The starting design is a 65-residue helical minibinder, and it has no reliably modelled position on its target, the cyanobacterial heterocyst frequency control protein PatD. All structures and binding effects described here come from computation, and none has been measured.

The target sequence: MVLESQQQIYLTFQQSLQSFQAVYMTDRTSKLAIQPAFQTLRQIFQQQILTLDLDSLDPIEAAKVQSYHTEMNRQLRLMGMDTLFIQTAKQSTIANQRWEQVNDRLNTLIQYCNILLAG

The starting binder: MSPEQRREVERDLREIRRLLAAIRADPLGEDAFETNRELERVALSLLIRYPDPDGVYERIRELQR

The two are predicted to dock like this:
């Protein structure tokens, strides 16, 4: 649960995740560079979510929110690895596995945003 | 970052360069699956150990060019 004033930040990040998903997961042949686009997502998370002041929340709620931020950060690091090597995998099995992993991490991150927004 | 951590980062980046070169030389070869797995392992280990991965991402992306 987060303050109403903080909800727009999570909504903005969620929209960025959905836009990334729309560009890359529905068209795996996209020629747009996926890694710079991922870096933009990571910068939004670092600059806007990791910088949120949780001191105004009840300590139990702040701990829960911090736990989600920690897991979101872990998912973004793993997604960073996947997106770094998406074009290296020429065998279809390896390529499909990496695309599916990226999409699963996007869905997980979007779900975490829904949880944080639901209060 | 300590001088030791910097040396470890550079060592891992050299290994990633080597693995990428192996993949580029024979991307459909019978070793490609294992080489891709090793690449993932080295990269993940590097990204987890260091708290500022943005510079590491950029360095690895440059190696793929």
């Amino acid at each position: 649960m987060v303050l109403e004033s903080q909800q727009q930040i999570y909504l903005t990040f969620q929209q960025s995740l959905q836009s990334f998903q729309a560009v890359y997961m529905t068209d795996r042949t996209s020629k747009l560079a996926i890694q710079p686009a991922f870096q933009t997502l990571r910068q939004i998370f670092q600059q806007q979510i990791l910088t949120l002041d949780l001191d105004s929340l009840d300590p139990i709620e702040a701990a829960k929110v911090q736990s989600y931020h920690t897991e979101m950060n872990r998912q973004l690091r793993l997604m960073g690895m996947d997106t770094l090597f998406i074009q290296t995998a020429k065998q279809s099995t390896i390529a499909n596995q990496r695309w599916e992993q990226v999409n699963d991490r996007l869905n997980t991150l979007i779900q975490y945003c829904n949880i944080l927004l639901a209060g | 970052m300590s001088p030791e951590q910097r040396r470890e980062v550079e060592r891992d980046l050299r290994e990633i360069r080597r693995l990428l070169a192996a993949i580029r030389a024979d991307p459909l070869g019978e070793d490609a699956f294992e080489t891709n797995r090793e690449l993932e392992r080295v990269a993940l280990s590097l990204l987890i150990r260091y708290p500022d991965p943005d510079g590491v991402y950029e360095r690895i992306r440059e190696l793929q060019r």

Each trial makes a pair of changes to the binder and is compared with the baseline, the best design up to that point.

The first trial, p.Phe33Asp/p.Asn36His, ranks worse than the start. Both positions lie in the binder's second helix. The binder cannot be placed with confidence before or after, so there are no contacts to explain the drop.

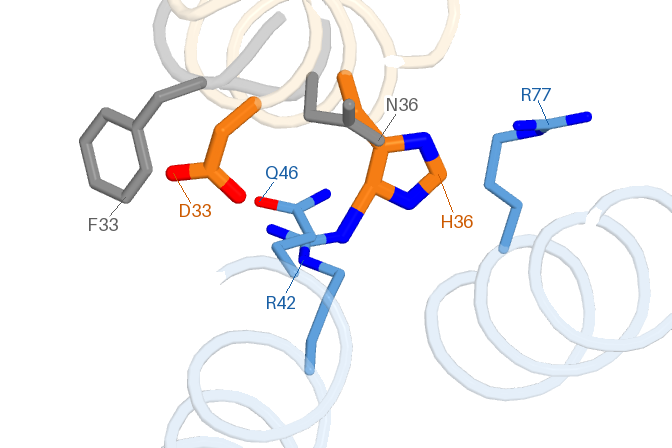
p.Phe33Asp/p.Asn36His near target Arg42, Gln46 and Arg77, with the old binder laid onto the new pose, old side chains in gray, new ones in orange and target residues in blue. Dashes in these pictures mark polar contacts in a single prediction; the discussion ignores those that don't recur across predictions.

With p.Leu28Asp/p.Gln64Phe, the design is a far better predicted binder, and both changes enter the baseline. A defined pose appears. Phe64, in the third helix, rests against PatD's Leu84, Phe85 and Thr88, while Asp28, in a loop, just reaches PatD's Lys90. An aromatic ring suits that largely nonpolar patch and is the likelier anchor, though the two changes arrive together.

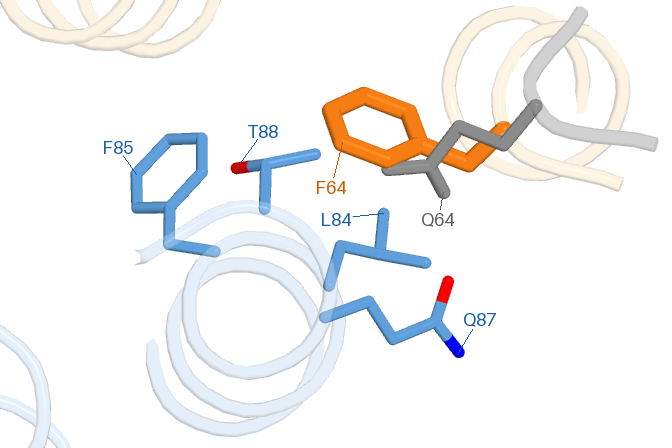
p.Gln64Phe beside target Leu84, Phe85, Gln87 and Thr88, with the old binder laid onto the new pose.

The p.Leu20Asp/p.Pro51Tyr variant scores far below this baseline. Leu20, in the first helix, only grazed PatD's Thr88, and the loop residue Pro51 only grazed its Arg77, yet the pose becomes uncertain. Such light contacts explain little. Perhaps a charge in place of leucine, or the loss of a rigid proline, disturbs the binder's own fold.

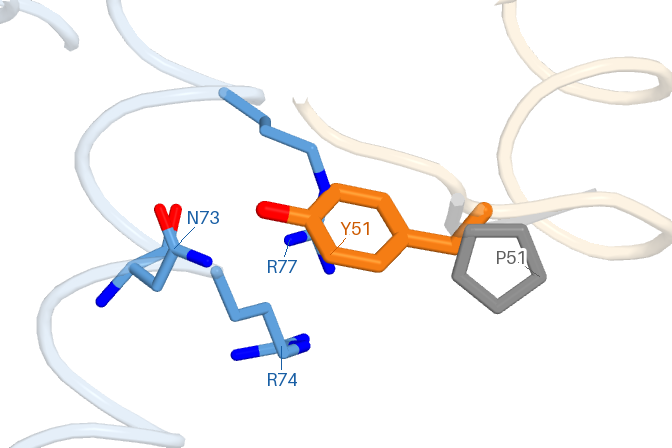
p.Pro51Tyr near target Asn73, Arg74 and Arg77, with the variant laid onto the earlier design's pose.

Next, p.Asp54Pro/p.Arg61Lys is predicted to bind much worse. Arg61, in the third helix, lay against PatD's Gln35, Gln39 and Leu84. Lysine keeps Leu84 and hydrogen bonds to Gln39, but the binder's Tyr57 loses its bond to Gln35, and its Asn36 shifts its packing from Thr88 to Ile94. Loop position 54 has no stable contact either way, though proline could strain the backbone there.

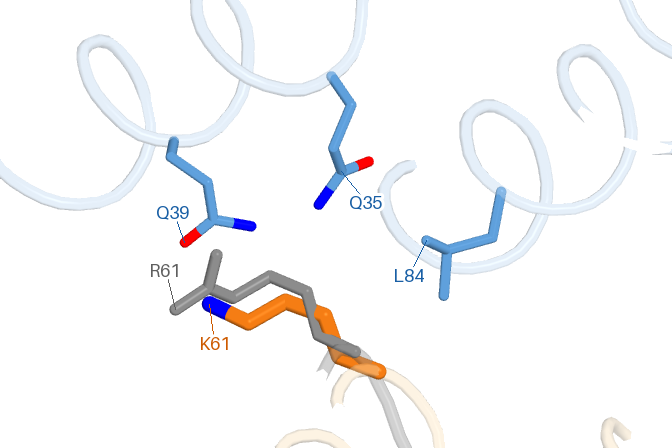
p.Arg61Lys with target Gln35, Gln39 and Leu84.

The pair p.Leu47Phe/p.Glu58Ala is far inferior by the score. In the second helix, Phe47 meets the same target residues as leucine did, Arg77 and Met81. In the third, alanine gives up Glu58's salt bridge to PatD's Arg42. The binder's Tyr57 also leaves Arg42, and its Asn36 lets go of Thr88. The missing charge pair is a plausible cause, although the bulkier ring may contribute.

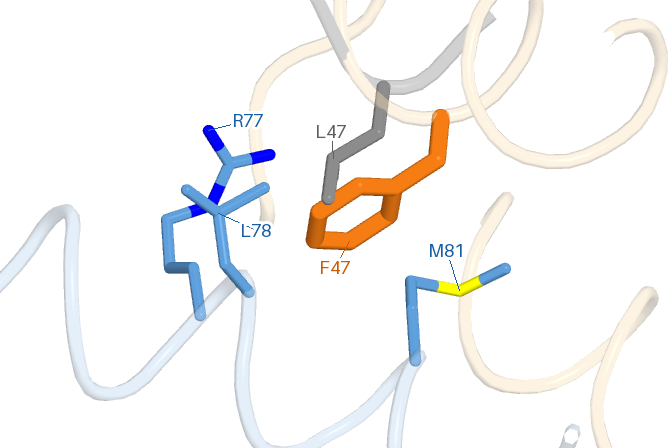
p.Leu47Phe with target Arg77, Leu78 and Met81.

Combining p.Pro51Ser/p.Phe64Gln gives a much poorer predicted binder. Position 64 returns to its original glutamine, taking the ring away from PatD's Leu84, Phe85 and Thr88, and the model no longer settles on a pose. That fits an anchoring role for Phe64, but the loop also loses its proline.

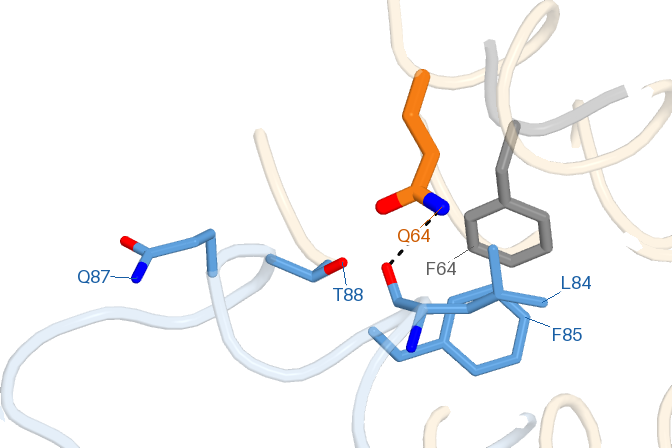
p.Phe64Gln with target Leu84, Phe85, Gln87 and Thr88.

The trial of p.Asp28Val/p.Phe33Asn ranks worse. Valine loses aspartate's light touch on PatD's Lys90 and has no charge to attract it. Phe33 covered the target's Gln91 and Ile94, whereas asparagine keeps only Gln91, and the binder's Asn36 stops packing against Thr88. These small losses may add up.

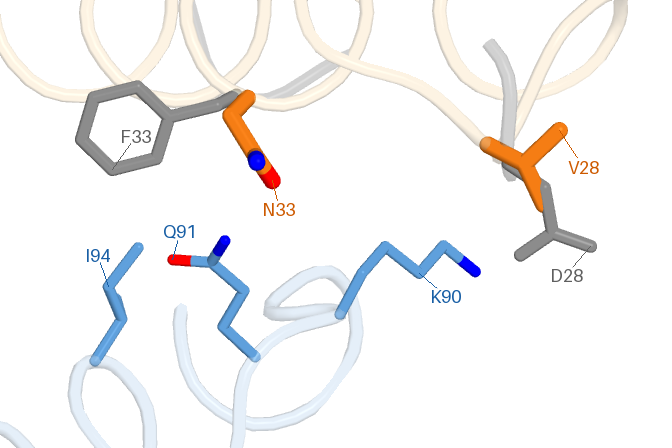
p.Asp28Val/p.Phe33Asn with target Lys90, Gln91 and Ile94.

For p.Asn36Glu/p.Asp54Ser, the score falls far below the baseline. Asn36 sat against PatD's Thr88 and hydrogen bonded to it, and the variant has no dependable pose. A longer, charged side chain may fit poorly there. Asp54 had no lasting target contact, but its replacement could still affect the loop.

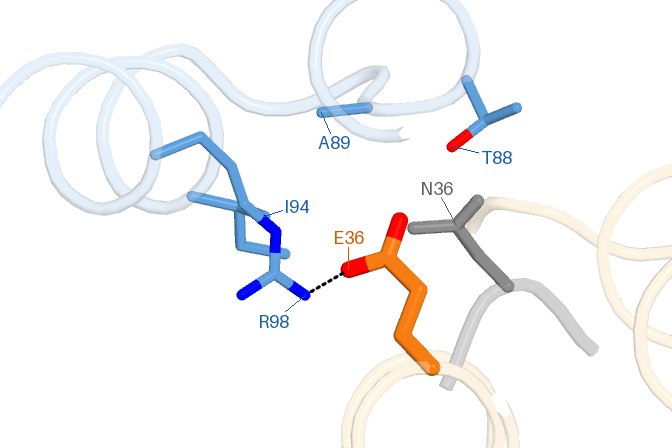
p.Asn36Glu with target Thr88, Ala89, Ile94 and Arg98.

The p.Val56Ala/p.Phe64Gln design is predicted to bind far worse. Val56, in the third helix, made no steady contact with PatD, while Phe64 covered its Leu84, Phe85 and Thr88. The pose has now dissolved with Gln64 alongside two different partner changes, which strengthens the case that the ring matters.

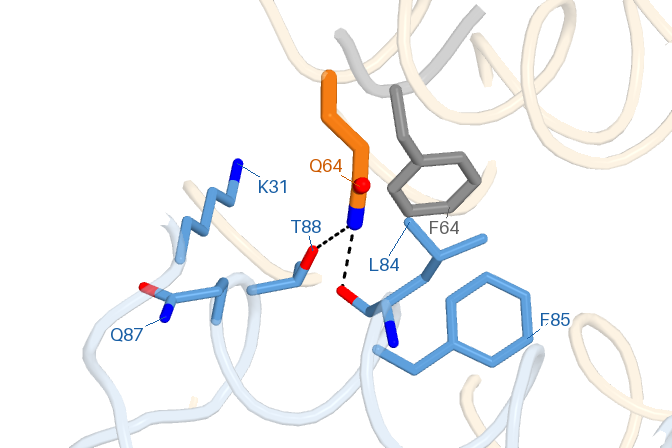
p.Phe64Gln with target Lys31, Leu84, Phe85, Gln87 and Thr88.

With p.Phe33Thr/p.Glu58Gln, the design is inferior by the score. Threonine only brushes PatD's Gln91 and misses Ile94. Glutamine is about the size of glutamate but neutral, and the salt bridge to the target's Arg42 fades to faint contact with Arg42 and Gln39. Either loss could account for the result.

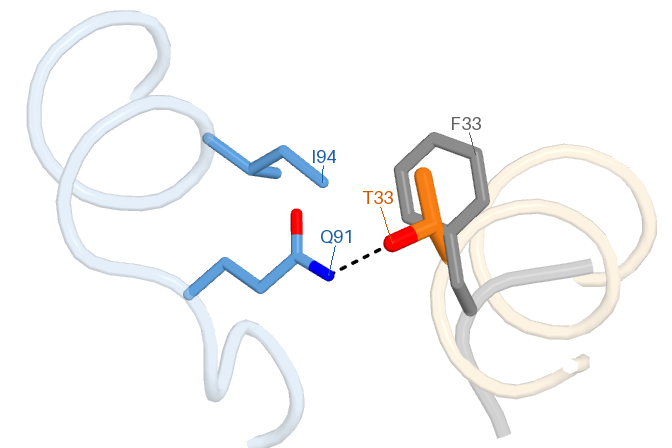
p.Phe33Thr with target Gln91 and Ile94.

Introducing p.Leu20Met/p.Asp54Ser makes a far poorer predicted binder. The pose becomes uncertain, although Leu20 hardly met PatD's Thr88 and Asp54 held nothing on the target. The contacts do not explain this. Each position has appeared in another trial that lost the pose, so either may help shape the binder.

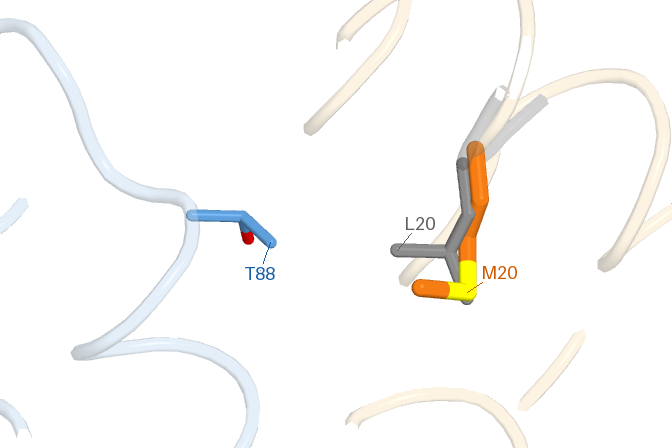
p.Leu20Met near target Thr88, with the variant laid onto the earlier design's pose.

The changes p.Phe33Ser/p.Tyr57Asn rank much worse. Tyr57, in the third helix, hydrogen bonded to PatD's Gln35 and Gln39 and lay across Arg42, Gly80 and Met81. The shorter asparagine merely skims Arg42 and Met81, and Ser33 likewise skims Gln91 and Ile94. Tyrosine offers both a broad ring and a polar tip, so its removal is probably a substantial part of the cost.

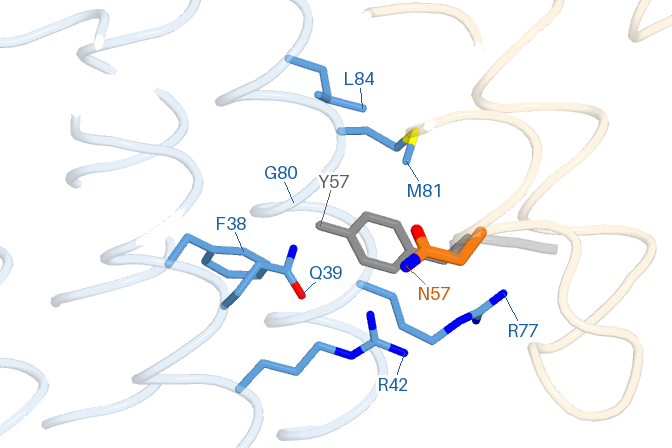
p.Tyr57Asn with target Phe38, Gln39, Arg42, Arg77, Gly80, Met81 and Leu84.

The p.Asp54Glu/p.Arg61Ser variant scores about level with the baseline and is not carried forward. Serine still touches PatD's Leu84 and hydrogen bonds to Gln39, while Glu54 keeps its negative charge and makes no steady contact. The backbones of binder Leu47 and Tyr50 gain hydrogen bonds to the target's Arg77, and binder Asp52 gains one to Asn73. Arginine thus seems dispensable at 61, unless these gains mask its loss.

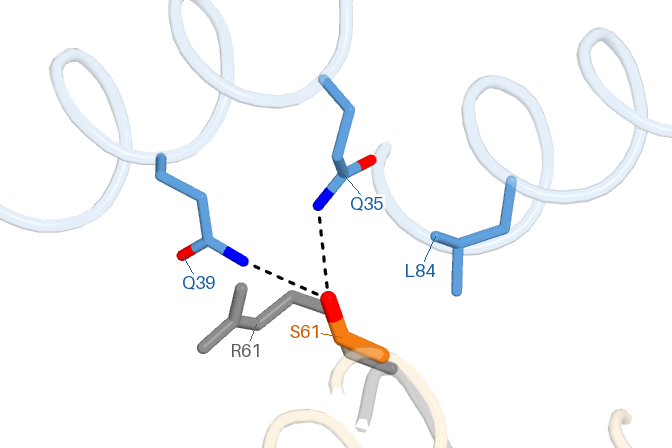
p.Arg61Ser with target Gln35, Gln39 and Leu84.

Pairing p.Leu47Asp/p.Glu58Val puts the design far below the baseline. Asp47 forms a salt bridge and a backbone hydrogen bond with PatD's Arg77 and still touches Met81. Val58, however, cannot pair with the target's Arg42, and as with Ala58, the binder's Tyr57 leaves Arg42 and its Asn36 leaves Thr88. The new salt bridge apparently does not offset these losses, and a charge beside Met81 may carry its own cost.

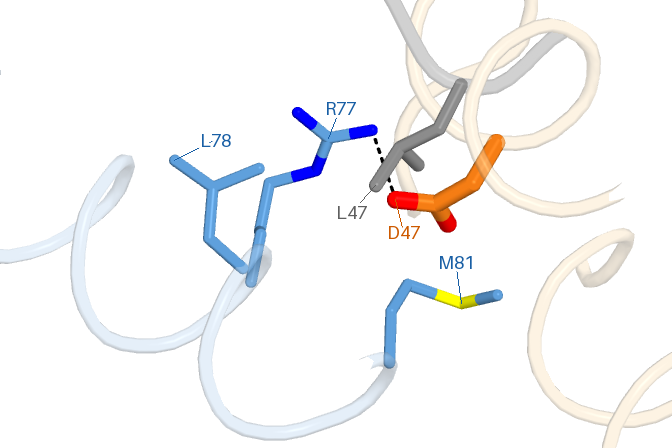
p.Leu47Asp with target Arg77, Leu78 and Met81.

Tried again on the current baseline, p.Phe33Asp/p.Asn36His is predicted to bind better, and both changes stay. Asn36 reached only PatD's Thr88. Histidine keeps that hydrogen bond, adds bonds to the backbone of Phe85 and Ala89, and nestles among those residues and Ile94. Asp33 retains phenylalanine's contacts with Gln91 and Ile94, and binder Arg37 gains a bond to target Gln97. This same pair ranked worse in the first trial, which suggests that it helps only once the binder has a settled position.

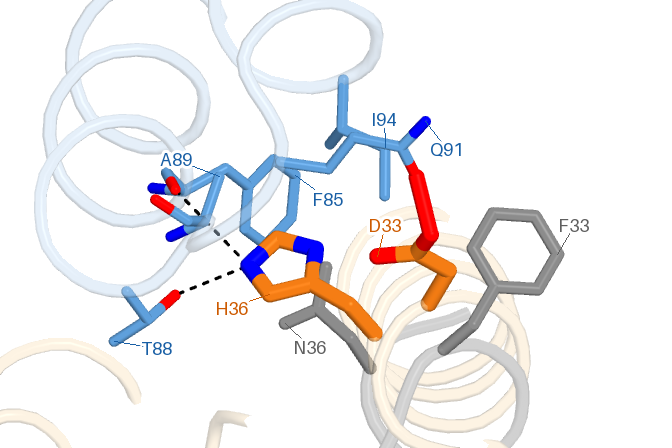
p.Phe33Asp/p.Asn36His with target Phe85, Thr88, Ala89, Gln91 and Ile94.

Against the new baseline, p.His36Asn/p.Arg61Met is far inferior by the score. Asparagine falls back to PatD's Thr88 alone, while binder Asp33 loses Ile94 and Arg37 loses Gln97. Met61 keeps the target's Leu84 but not Gln39, and binder Tyr57 also loses its bond to Gln39. The result is consistent with an important histidine, though methionine may share responsibility.

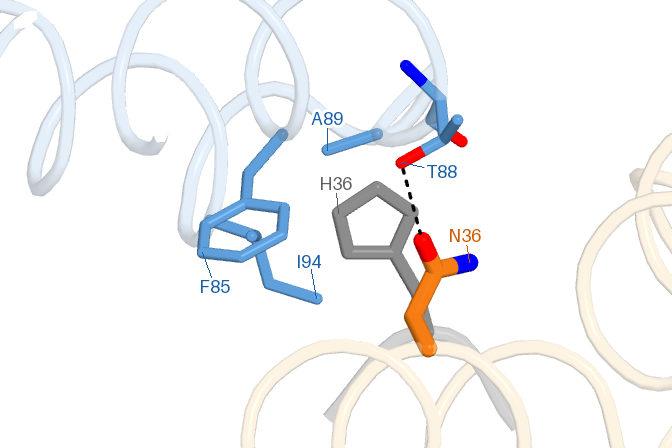
p.His36Asn with target Phe85, Thr88, Ala89 and Ile94.

The p.Ile48Glu/p.Glu58Asp trial ranks better and becomes the baseline. Asp58 preserves the salt bridge to PatD's Arg42 with a shorter side chain. Position 48, in the second helix, has no stable target contact before or after. The contacts leave the gain unexplained, but the shorter acid might hold the charge pair more firmly, or Glu48 might suit the binder's surface.

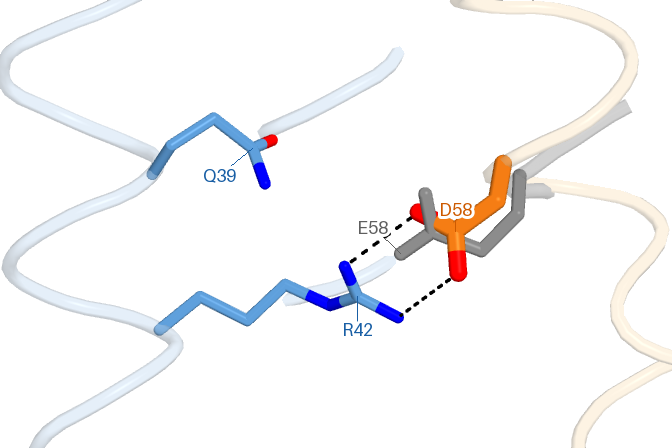
p.Glu58Asp with target Gln39 and Arg42.

With p.Leu44Ser/p.Arg61Gln, the design is a poorer predicted binder. Leu44, in the second helix, pressed against PatD's Met81 and Phe85, which serine scarcely reaches. Gln61 keeps Leu84 but loses Gln39. The binder's Asp28 also loses a salt bridge to Lys90, and its Tyr57 a bond to Gln35. Thinner cover over the nonpolar patch is a reasonable explanation, though it is not tested alone.

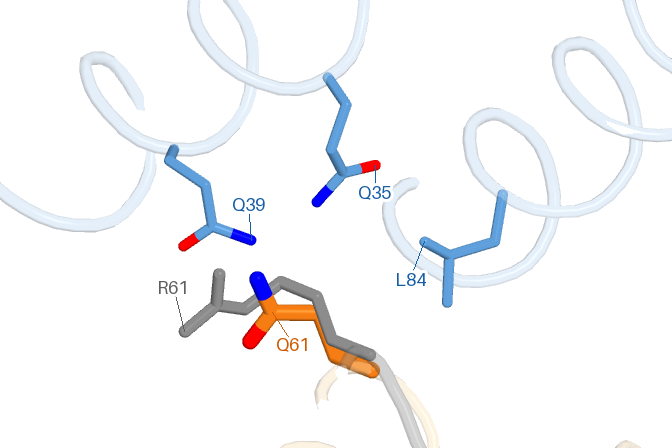
p.Arg61Gln with target Gln35, Gln39 and Leu84.

The best design overall carries p.Leu28Asp/p.Phe33Asp/p.Asn36His/p.Ile48Glu/p.Glu58Asp/p.Gln64Phe. It ranks far better than the start, and its interface is modelled with confidence.

The final binder: MSPEQRREVERDLREIRRLLAAIRADPDGEDADETHRELERVALSLLERYPDPDGVYDRIRELFR

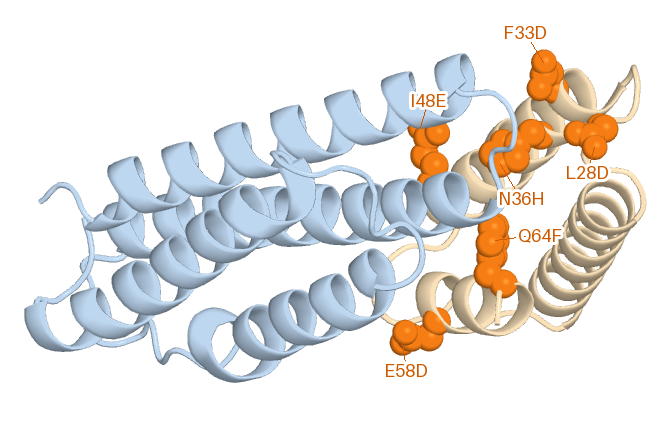
The final complex, with the target in pale blue, the binder in pale orange and side chains that differ from the start as orange spheres.

The predictions favor a binder that covers PatD's Met81, Leu84 and Phe85 with nonpolar side chains. Here that means an aromatic ring at binder position 64, supported by Ala43, Leu44, Leu47 and Ile60. They also favor rings that can hydrogen bond: histidine at 36, against the target's Thr88 and nearby backbone, and tyrosine at 57, reaching from Met81 to Gln35 and Gln39.

Around this core, acidic binder residues meet the target's positive charges: Asp58 with Arg42, Asp28 with Lys90, Glu40 with Arg98 and Asp52 with Arg77. Position 58 has the most support, since every variant with a neutral residue there ranks worse. Position 33 can be aromatic or acidic, and the variants that keep its contact with both Gln91 and Ile94 fare best. Position 61 can accept serine, at least alongside Glu54.

The predictions argue against small or polar replacements at binder positions 44, 57 and 64, and against removing the charge at 58. They also suggest caution with Leu20, Pro51 and Asp54, which hardly touch PatD but may support the binder's shape. Because every change is tested with a partner, these preferences for individual positions remain inferences.